A binder for this site on a glutaredoxin domain-containing protein from a viral metagenome has a mixed surface to deal with. Hydrophobic and aromatic side chains lie among positive charges and exposed backbone, and any polar group that gets buried needs a partner to replace the water it loses. All structures and binding changes below were computed, not measured.

Target sequence: MNASASQFKKPASRDYTIYSISNCKYCVMAKEHLGSVSASSISVINCDKFVGSCRERDNFYNFMRQYTIVPYIHFPMIFKDGKFIGGLKELLERQAKSPTQAKSPKATPKSKKRI

Starting 70-residue minibinder, the first template: MEAMIRLQERLVEEHRPRTVFDLWRITRRSLRRRYGPGSREFRAAERLLNRNPGALQNVYLDWLERRARQ

## Mutant 1: E41R/A55I

Binder Glu41, in helix 3, had no lasting target contact, and Ala55, in helix 4, only grazed target Asn23. Modelling placed E41R/A55I about level with the template, which was kept. Ile55 rested against Asn23, while Arg41 found no partner. Extra hydrocarbon beside a polar amide apparently offered little.

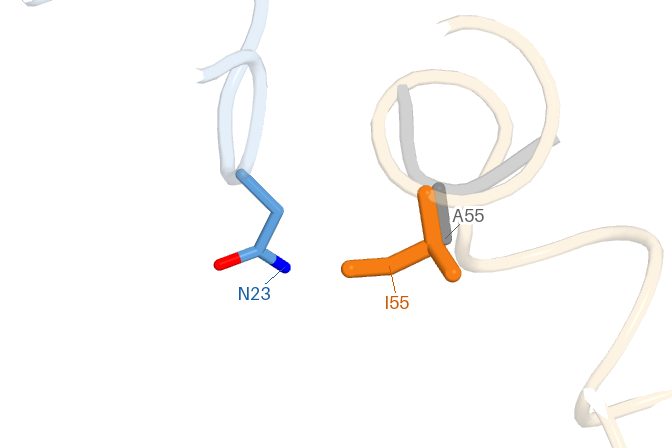
A55I beside target Asn23, with the old side chain gray, the new one orange and target residues blue. In every panel, a dashed line is a polar contact in that particular model; the discussion ignores those that don't recur across predictions.

## Mutant 2: F21L/L61M

Binder Phe21, in helix 2, lay against target Arg57, Tyr61 and Ile73, and binder Leu61, in helix 4, against target Tyr26 and His74. With F21L/L61M, predicted binding dropped sharply. Leu21 no longer reached target Tyr61, while Met61 kept both neighbours. Flexible methionine may have fitted less snugly than leucine, but the two substitutions could not be separated.

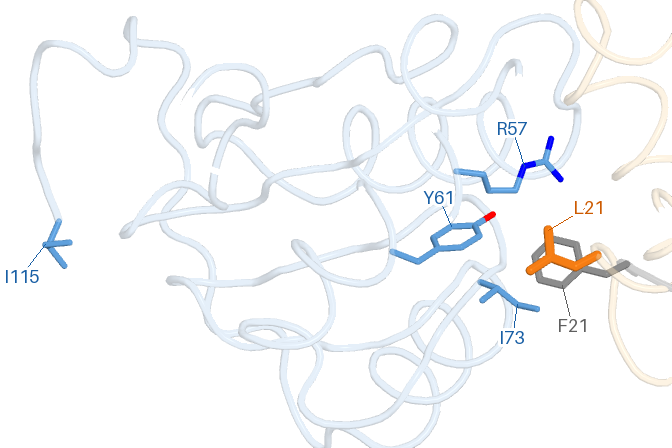
F21L with target Arg57, Tyr61 and Ile73.

## Mutant 3: P53W/A55Y

In binder helix 4, Pro53 sat on target Ile21 and Val51, and Ala55 brushed target Asn23. Swapping in P53W/A55Y gave a stronger predicted binder, which became the template. Trp53 kept the hydrophobic contacts and also reached target Arg57, while Tyr55 both leaned on Asn23 and hydrogen-bonded to it. A broad indole suits aliphatic and arginine side chains, and a hydroxyl suits an amide, so either could have helped.

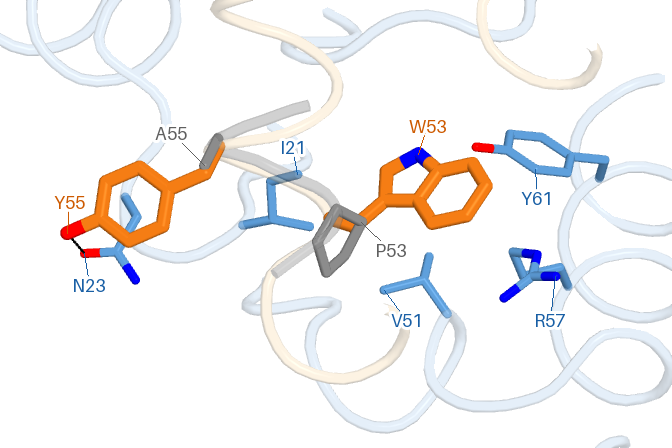
P53W/A55Y with target Ile21, Asn23, Val51 and Arg57.

## Mutant 4: G54S/Q57E

Binder Gly54 skimmed the target loop from Ile21 to Cys24. Binder Gln57, also in helix 4, lay against target His74 and Phe75 and hydrogen-bonded to the Phe75 backbone. G54S/Q57E seemed to hurt predicted binding badly. No reliable bound structure emerged, so there were no contacts to read. Serine may have crowded the loop, and glutamate lacks the hydrogen-bond donor of glutamine's amide.

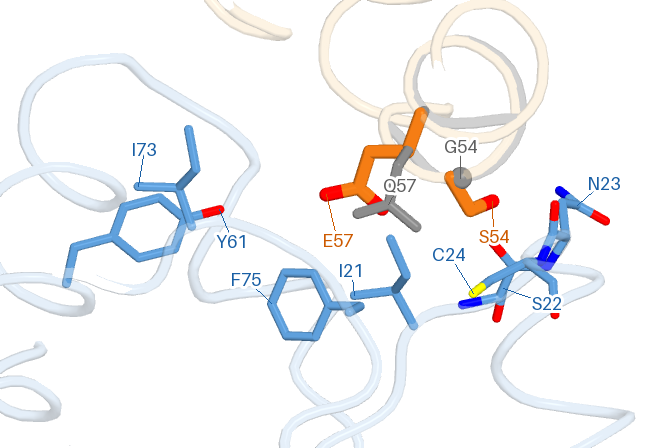
G54S/Q57E laid onto the template's pose, near target Ile21 to Cys24 and Phe75.

## Mutant 5: N58I/Y60F/E65I

Binder Asn58 touched target Lys25 and hydrogen-bonded to the backbone of Asn23 and Lys25. Further along helix 4, Tyr60 grazed target His74, and Glu65 grazed target Tyr26. N58I/Y60F/E65I was predicted to bind far worse, and could not be placed with confidence. Isoleucine's side chain cannot satisfy backbone polar groups, which made N58I the likeliest culprit.

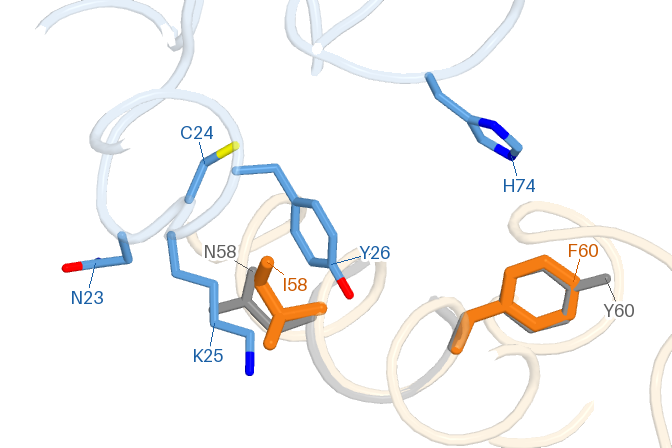
N58I/Y60F laid onto the template's pose, near target Asn23, Lys25 and His74.

## Mutant 6: L61G/D62E/E65H

Binder Leu61 covered target Tyr26 and His74. Its neighbour Asp62 formed a salt bridge with target Lys25 and a hydrogen bond with Tyr26, which binder Glu65 just reached. The calculation put L61G/D62E/E65H far below the template, with no dependable pose. Glycine removes a packing side chain and tends to loosen helices, and the longer glutamate may have misplaced the charge.

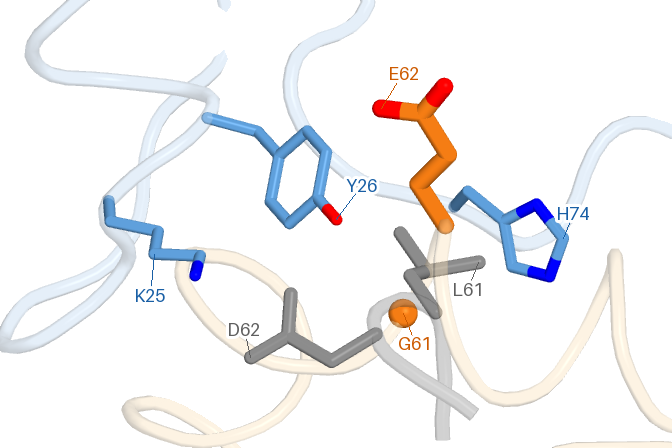
L61G/D62E laid onto the template's pose, with target Lys25, Tyr26 and His74.

## Mutant 7: L48E/N50D

In binder helix 3, Leu48 had no persistent target contact, and Asn50 rested on target Gly52. Given L48E/N50D, predicted binding rose, and both substitutions joined the template. Asp50 stayed on Gly52 and added a salt bridge to target Arg57. Gaining a complementary charge with almost no change of shape was the likely benefit, though Glu48 may have contributed indirectly.

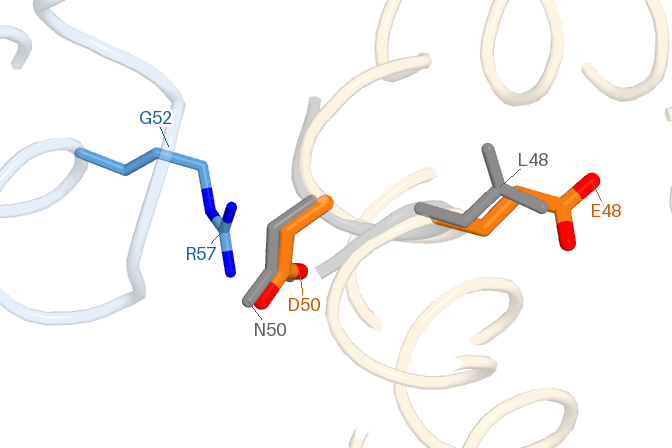
L48E/N50D with target Gly52 and Arg57.

## Mutant 8: R34E/W53P

Binder Arg34, in helix 2, had no regular partner on the target, whereas Trp53 covered target Ile21, Val51 and Arg57. R34E/W53P left a weaker binder in the model. Proline kept only Ile21 and Val51. Despite new contacts elsewhere, binder Asp50 lost its salt bridge and Asn52 its hydrogen bond to target Asn23. The indole may therefore have helped position target Arg57 for the aspartate.

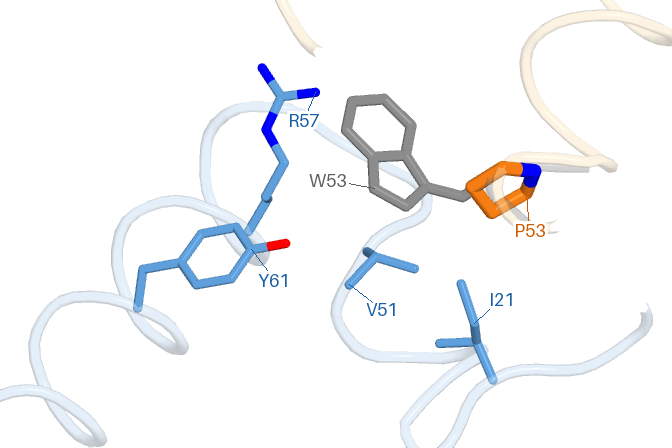
W53P with target Ile21, Val51, Arg57 and Tyr61.

## Mutant 9: D50N/L61I

Binder Asp50 touched target Gly52 and paired with Arg57, while binder Leu61 met target Tyr26 and His74. D50N/L61I appeared to harm computed binding. Asn50 kept Gly52 but lost the salt bridge, a plausible cause. Ile61 retained both neighbours, although branching next to the backbone is less comfortable in a helix.

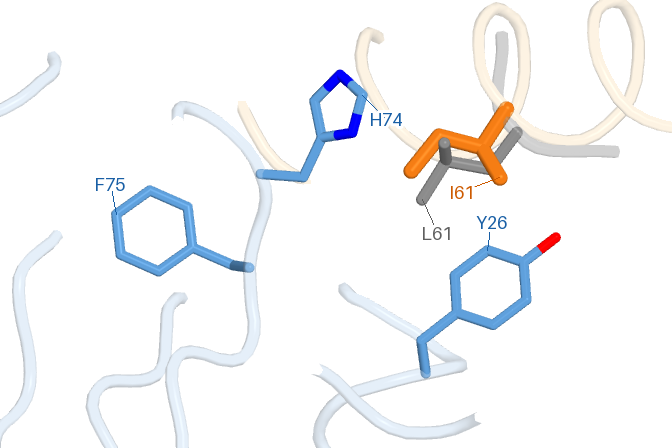
L61I with target Tyr26, His74 and Phe75.

## Mutant 10: V20P/N52Q

Binder Val20, in helix 2, lightly touched target Ile73 and His74, and the binder's loop residue Asn52 hydrogen-bonded to target Asn23. The V20P/N52Q mutant was expected to bind much worse. Pro20 actually made fuller contact, Gln52 kept the hydrogen bond, and new contacts appeared elsewhere, though binder Gln57 stopped packing against target Phe75. The contacts did not explain so large a loss.

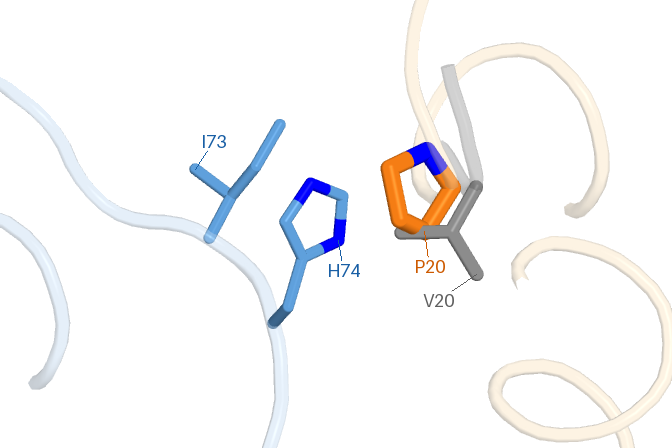
V20P with target Ile73 and His74.

## Mutant 11: W24Y/W53Q/Q57V

Binder Trp24, in helix 2, lay on target Cys54, Trp53 on target Ile21, Val51 and Arg57, and Gln57 on target His74 and Phe75. Modelling ranked W24Y/W53Q/Q57V far beneath the template and found no convincing complex. Replacing both indoles probably sacrificed hydrophobic cover, and valine could not reproduce glutamine's hydrogen bond.

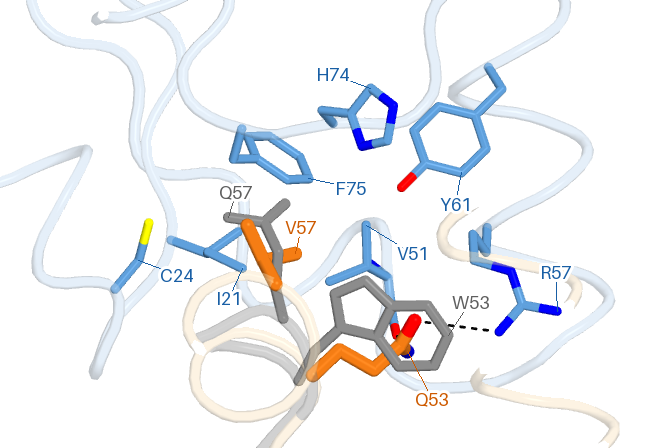
W53Q/Q57V with target Ile21, Val51, Arg57, His74 and Phe75.

## Mutant 12: Y55T/L61M

Binder Tyr55 packed and hydrogen-bonded with target Asn23, and Leu61 adjoined target Tyr26 and His74. Predicted binding fell with Y55T/L61M. Met61 kept those partners and some packing was added elsewhere, but Thr55 hardly reached Asn23. Threonine was probably too short to deliver its hydroxyl.

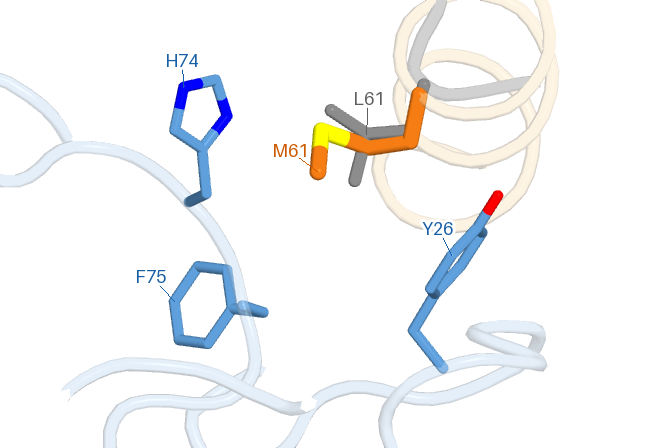
L61M with target Tyr26, His74 and Phe75.

## Mutant 13: F21M/G54P/L61A

In this template, binder Phe21 contacted target Tyr61 and Ile73, Gly54 skirted the target's Ile21 to Cys24 loop, and Leu61 met target Tyr26 and His74. Introducing F21M/G54P/L61A produced a far weaker predicted binder with no trustworthy pose. Proline may have distorted the helix or collided with the loop, while alanine would have left much of leucine's space empty.

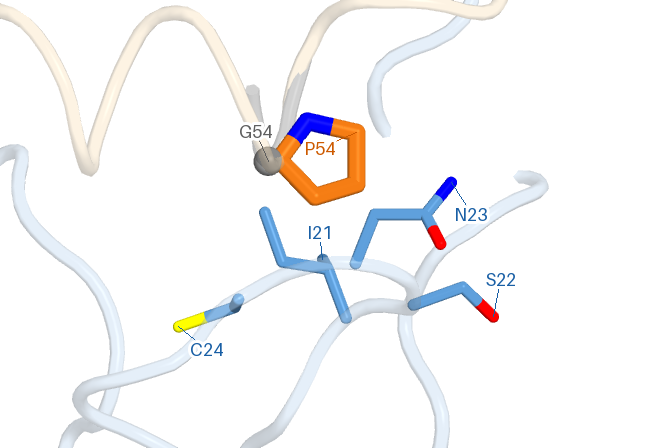
G54P laid onto the template's pose, beside target Ile21 to Cys24.

## Mutant 14: D50S/Y55M

Binder Asp50 formed the salt bridge to target Arg57, and Tyr55 a hydrogen bond to target Asn23. In the model, D50S/Y55M looked detrimental to binding. Both interactions disappeared, although Met55 still lay against Asn23 and Ser50 hydrogen-bonded to the backbone of target Gly52. That new bond apparently did not repay the losses.

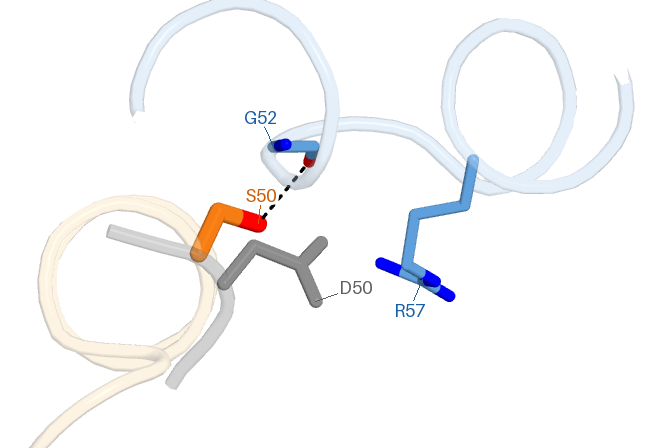
D50S with target Gly52 and Arg57.

## Mutant 15: N58D/D62T

Binder Asn58 held the backbone of target Asn23 and Lys25, while Asp62 engaged target Lys25 and Tyr26. N58D/D62T bound worse, according to the prediction. Asp58 kept the backbone bond to Lys25 but lost the one to Asn23, consistent with losing the amide's donor. Thr62 hydrogen-bonded to Lys25 but gave up the salt bridge and the bonds to Tyr26. Either loss could have been responsible.

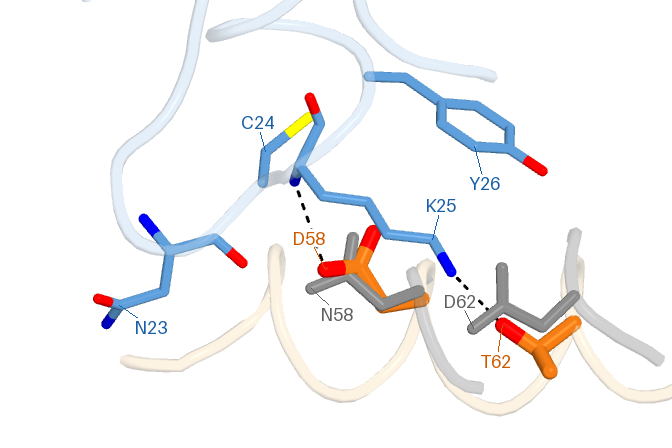
N58D/D62T with target Asn23 to Tyr26.

## Mutant 16: Q57E/N58Q/E65D

Binder Gln57 bonded to the target backbone at Phe75, and Asn58 at Asn23 and Lys25, while Glu65 brushed target Tyr26. Computed binding for Q57E/N58Q/E65D came out far below the template's, and the pose was unresolved. Backbone partners have little freedom to adjust, so losing a donor at 57 or lengthening the amide at 58 may have broken the fit.

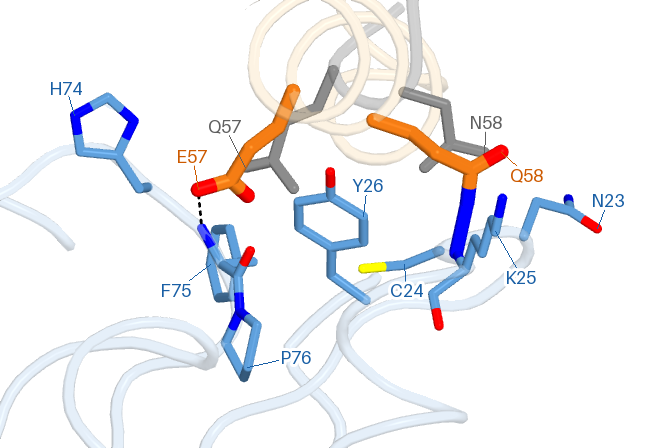
Q57E/N58Q with target Asn23, Lys25, His74 and Phe75.

## Mutant 17: Y55F/L61I

Binder Tyr55 hydrogen-bonded to target Asn23, and Leu61 sat against target Tyr26 and His74. With Y55F/L61I, modelled binding declined. Both new side chains kept their packing partners, but Phe55 made no hydrogen bond. This suggested a role for the hydroxyl, although isoleucine's different shape could also have mattered.

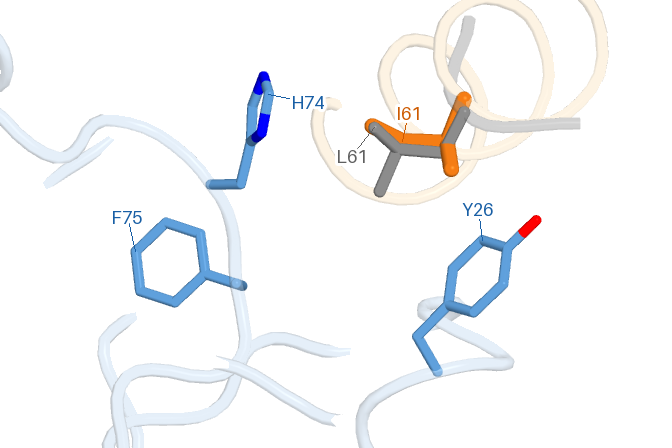
L61I beside target Tyr26, His74 and Phe75.

## Mutant 18: M1P/F21N/E41R

Binder Met1, at the N terminus, and Glu41 had no sustained target contacts, while Phe21 lay against target Tyr61 and Ile73. Swapping in M1P/F21N/E41R yielded a stronger predicted binder, which became the template. Asn21 only grazed Ile73, and neither Pro1 nor Arg41 engaged the target. The contacts did not explain the gain, but the phenyl ring was apparently dispensable here.

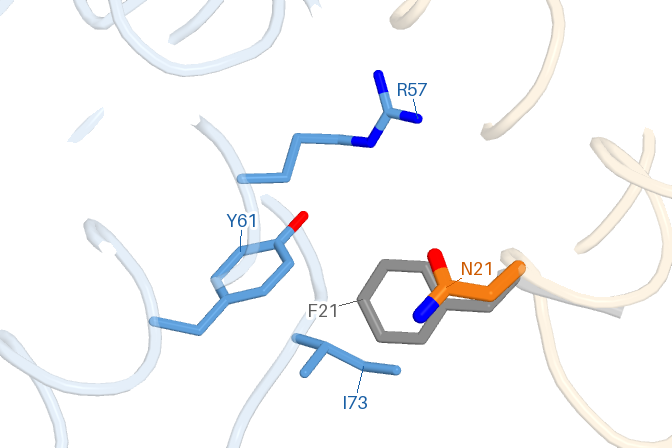
F21N with target Arg57, Tyr61 and Ile73.

## Mutant 19: G54M/D62Y

Binder Gly54 bordered the target's Ile21 to Cys24 loop, and Asp62 bonded with target Lys25 and Tyr26. G54M/D62Y seemed to damage predicted binding severely, leaving no credible bound arrangement. Methionine probably lacked room beside the loop, and tyrosine could not supply the charge for a salt bridge.

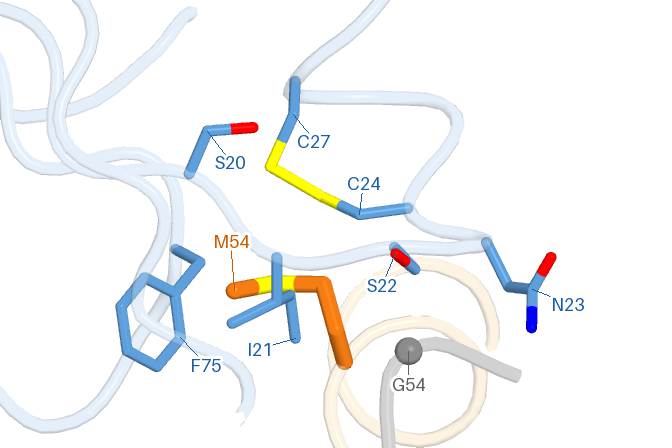
G54M laid onto the template's pose, near target Ser20 to Cys24, Cys27 and Phe75.

## What the target wanted

Mutant 18 was the best design, carrying M1P/F21N/E41R/L48E/N50D/P53W/A55Y. It was predicted to bind far better than the starting design, with a confidently modelled interface.

Final sequence: PEAMIRLQERLVEEHRPRTVNDLWRITRRSLRRRYGPGSRRFRAAERELDRNWGYLQNVYLDWLERRARQ

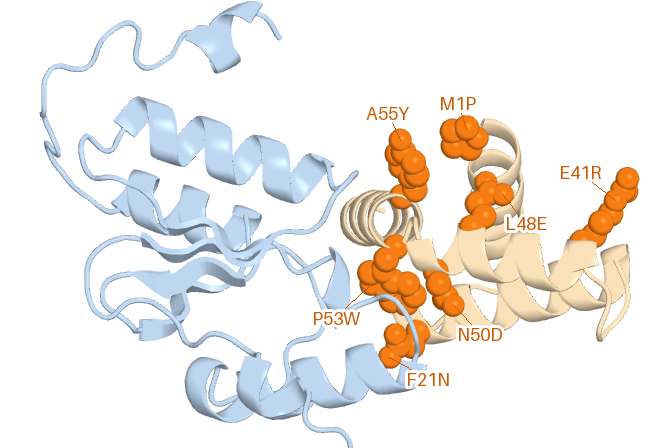
The final complex, with the target pale blue, the binder pale orange and side chains that differ from the start as orange spheres.

The predictions favored an interface carried by binder helix 4 and the residues just before it. They preferred a large aromatic, Trp53, over target Ile21, Val51 and Arg57, a short acid, Asp50, paired with that arginine, and a hydrogen-bonding ring, Tyr55, at target Asn23.

They also favored keeping binder Gly54 beside the target loop, the amides Gln57 and Asn58 against target backbone, Leu61 on target Tyr26 and His74, and Asp62 at target Lys25. Around these, binder Val20 and Trp24 covered target Ile73 and Cys54, and binder Asn52 bonded to target Asn23.

Substitutions always came in groups, so each preference remained an inference. On that footing, the predictions argued against adding bulk at binder position 54, altering the amides at 57 and 58, neutralizing the acids at 50 and 62, shrinking Trp53 or replacing Leu61, even with a similar hydrophobic residue.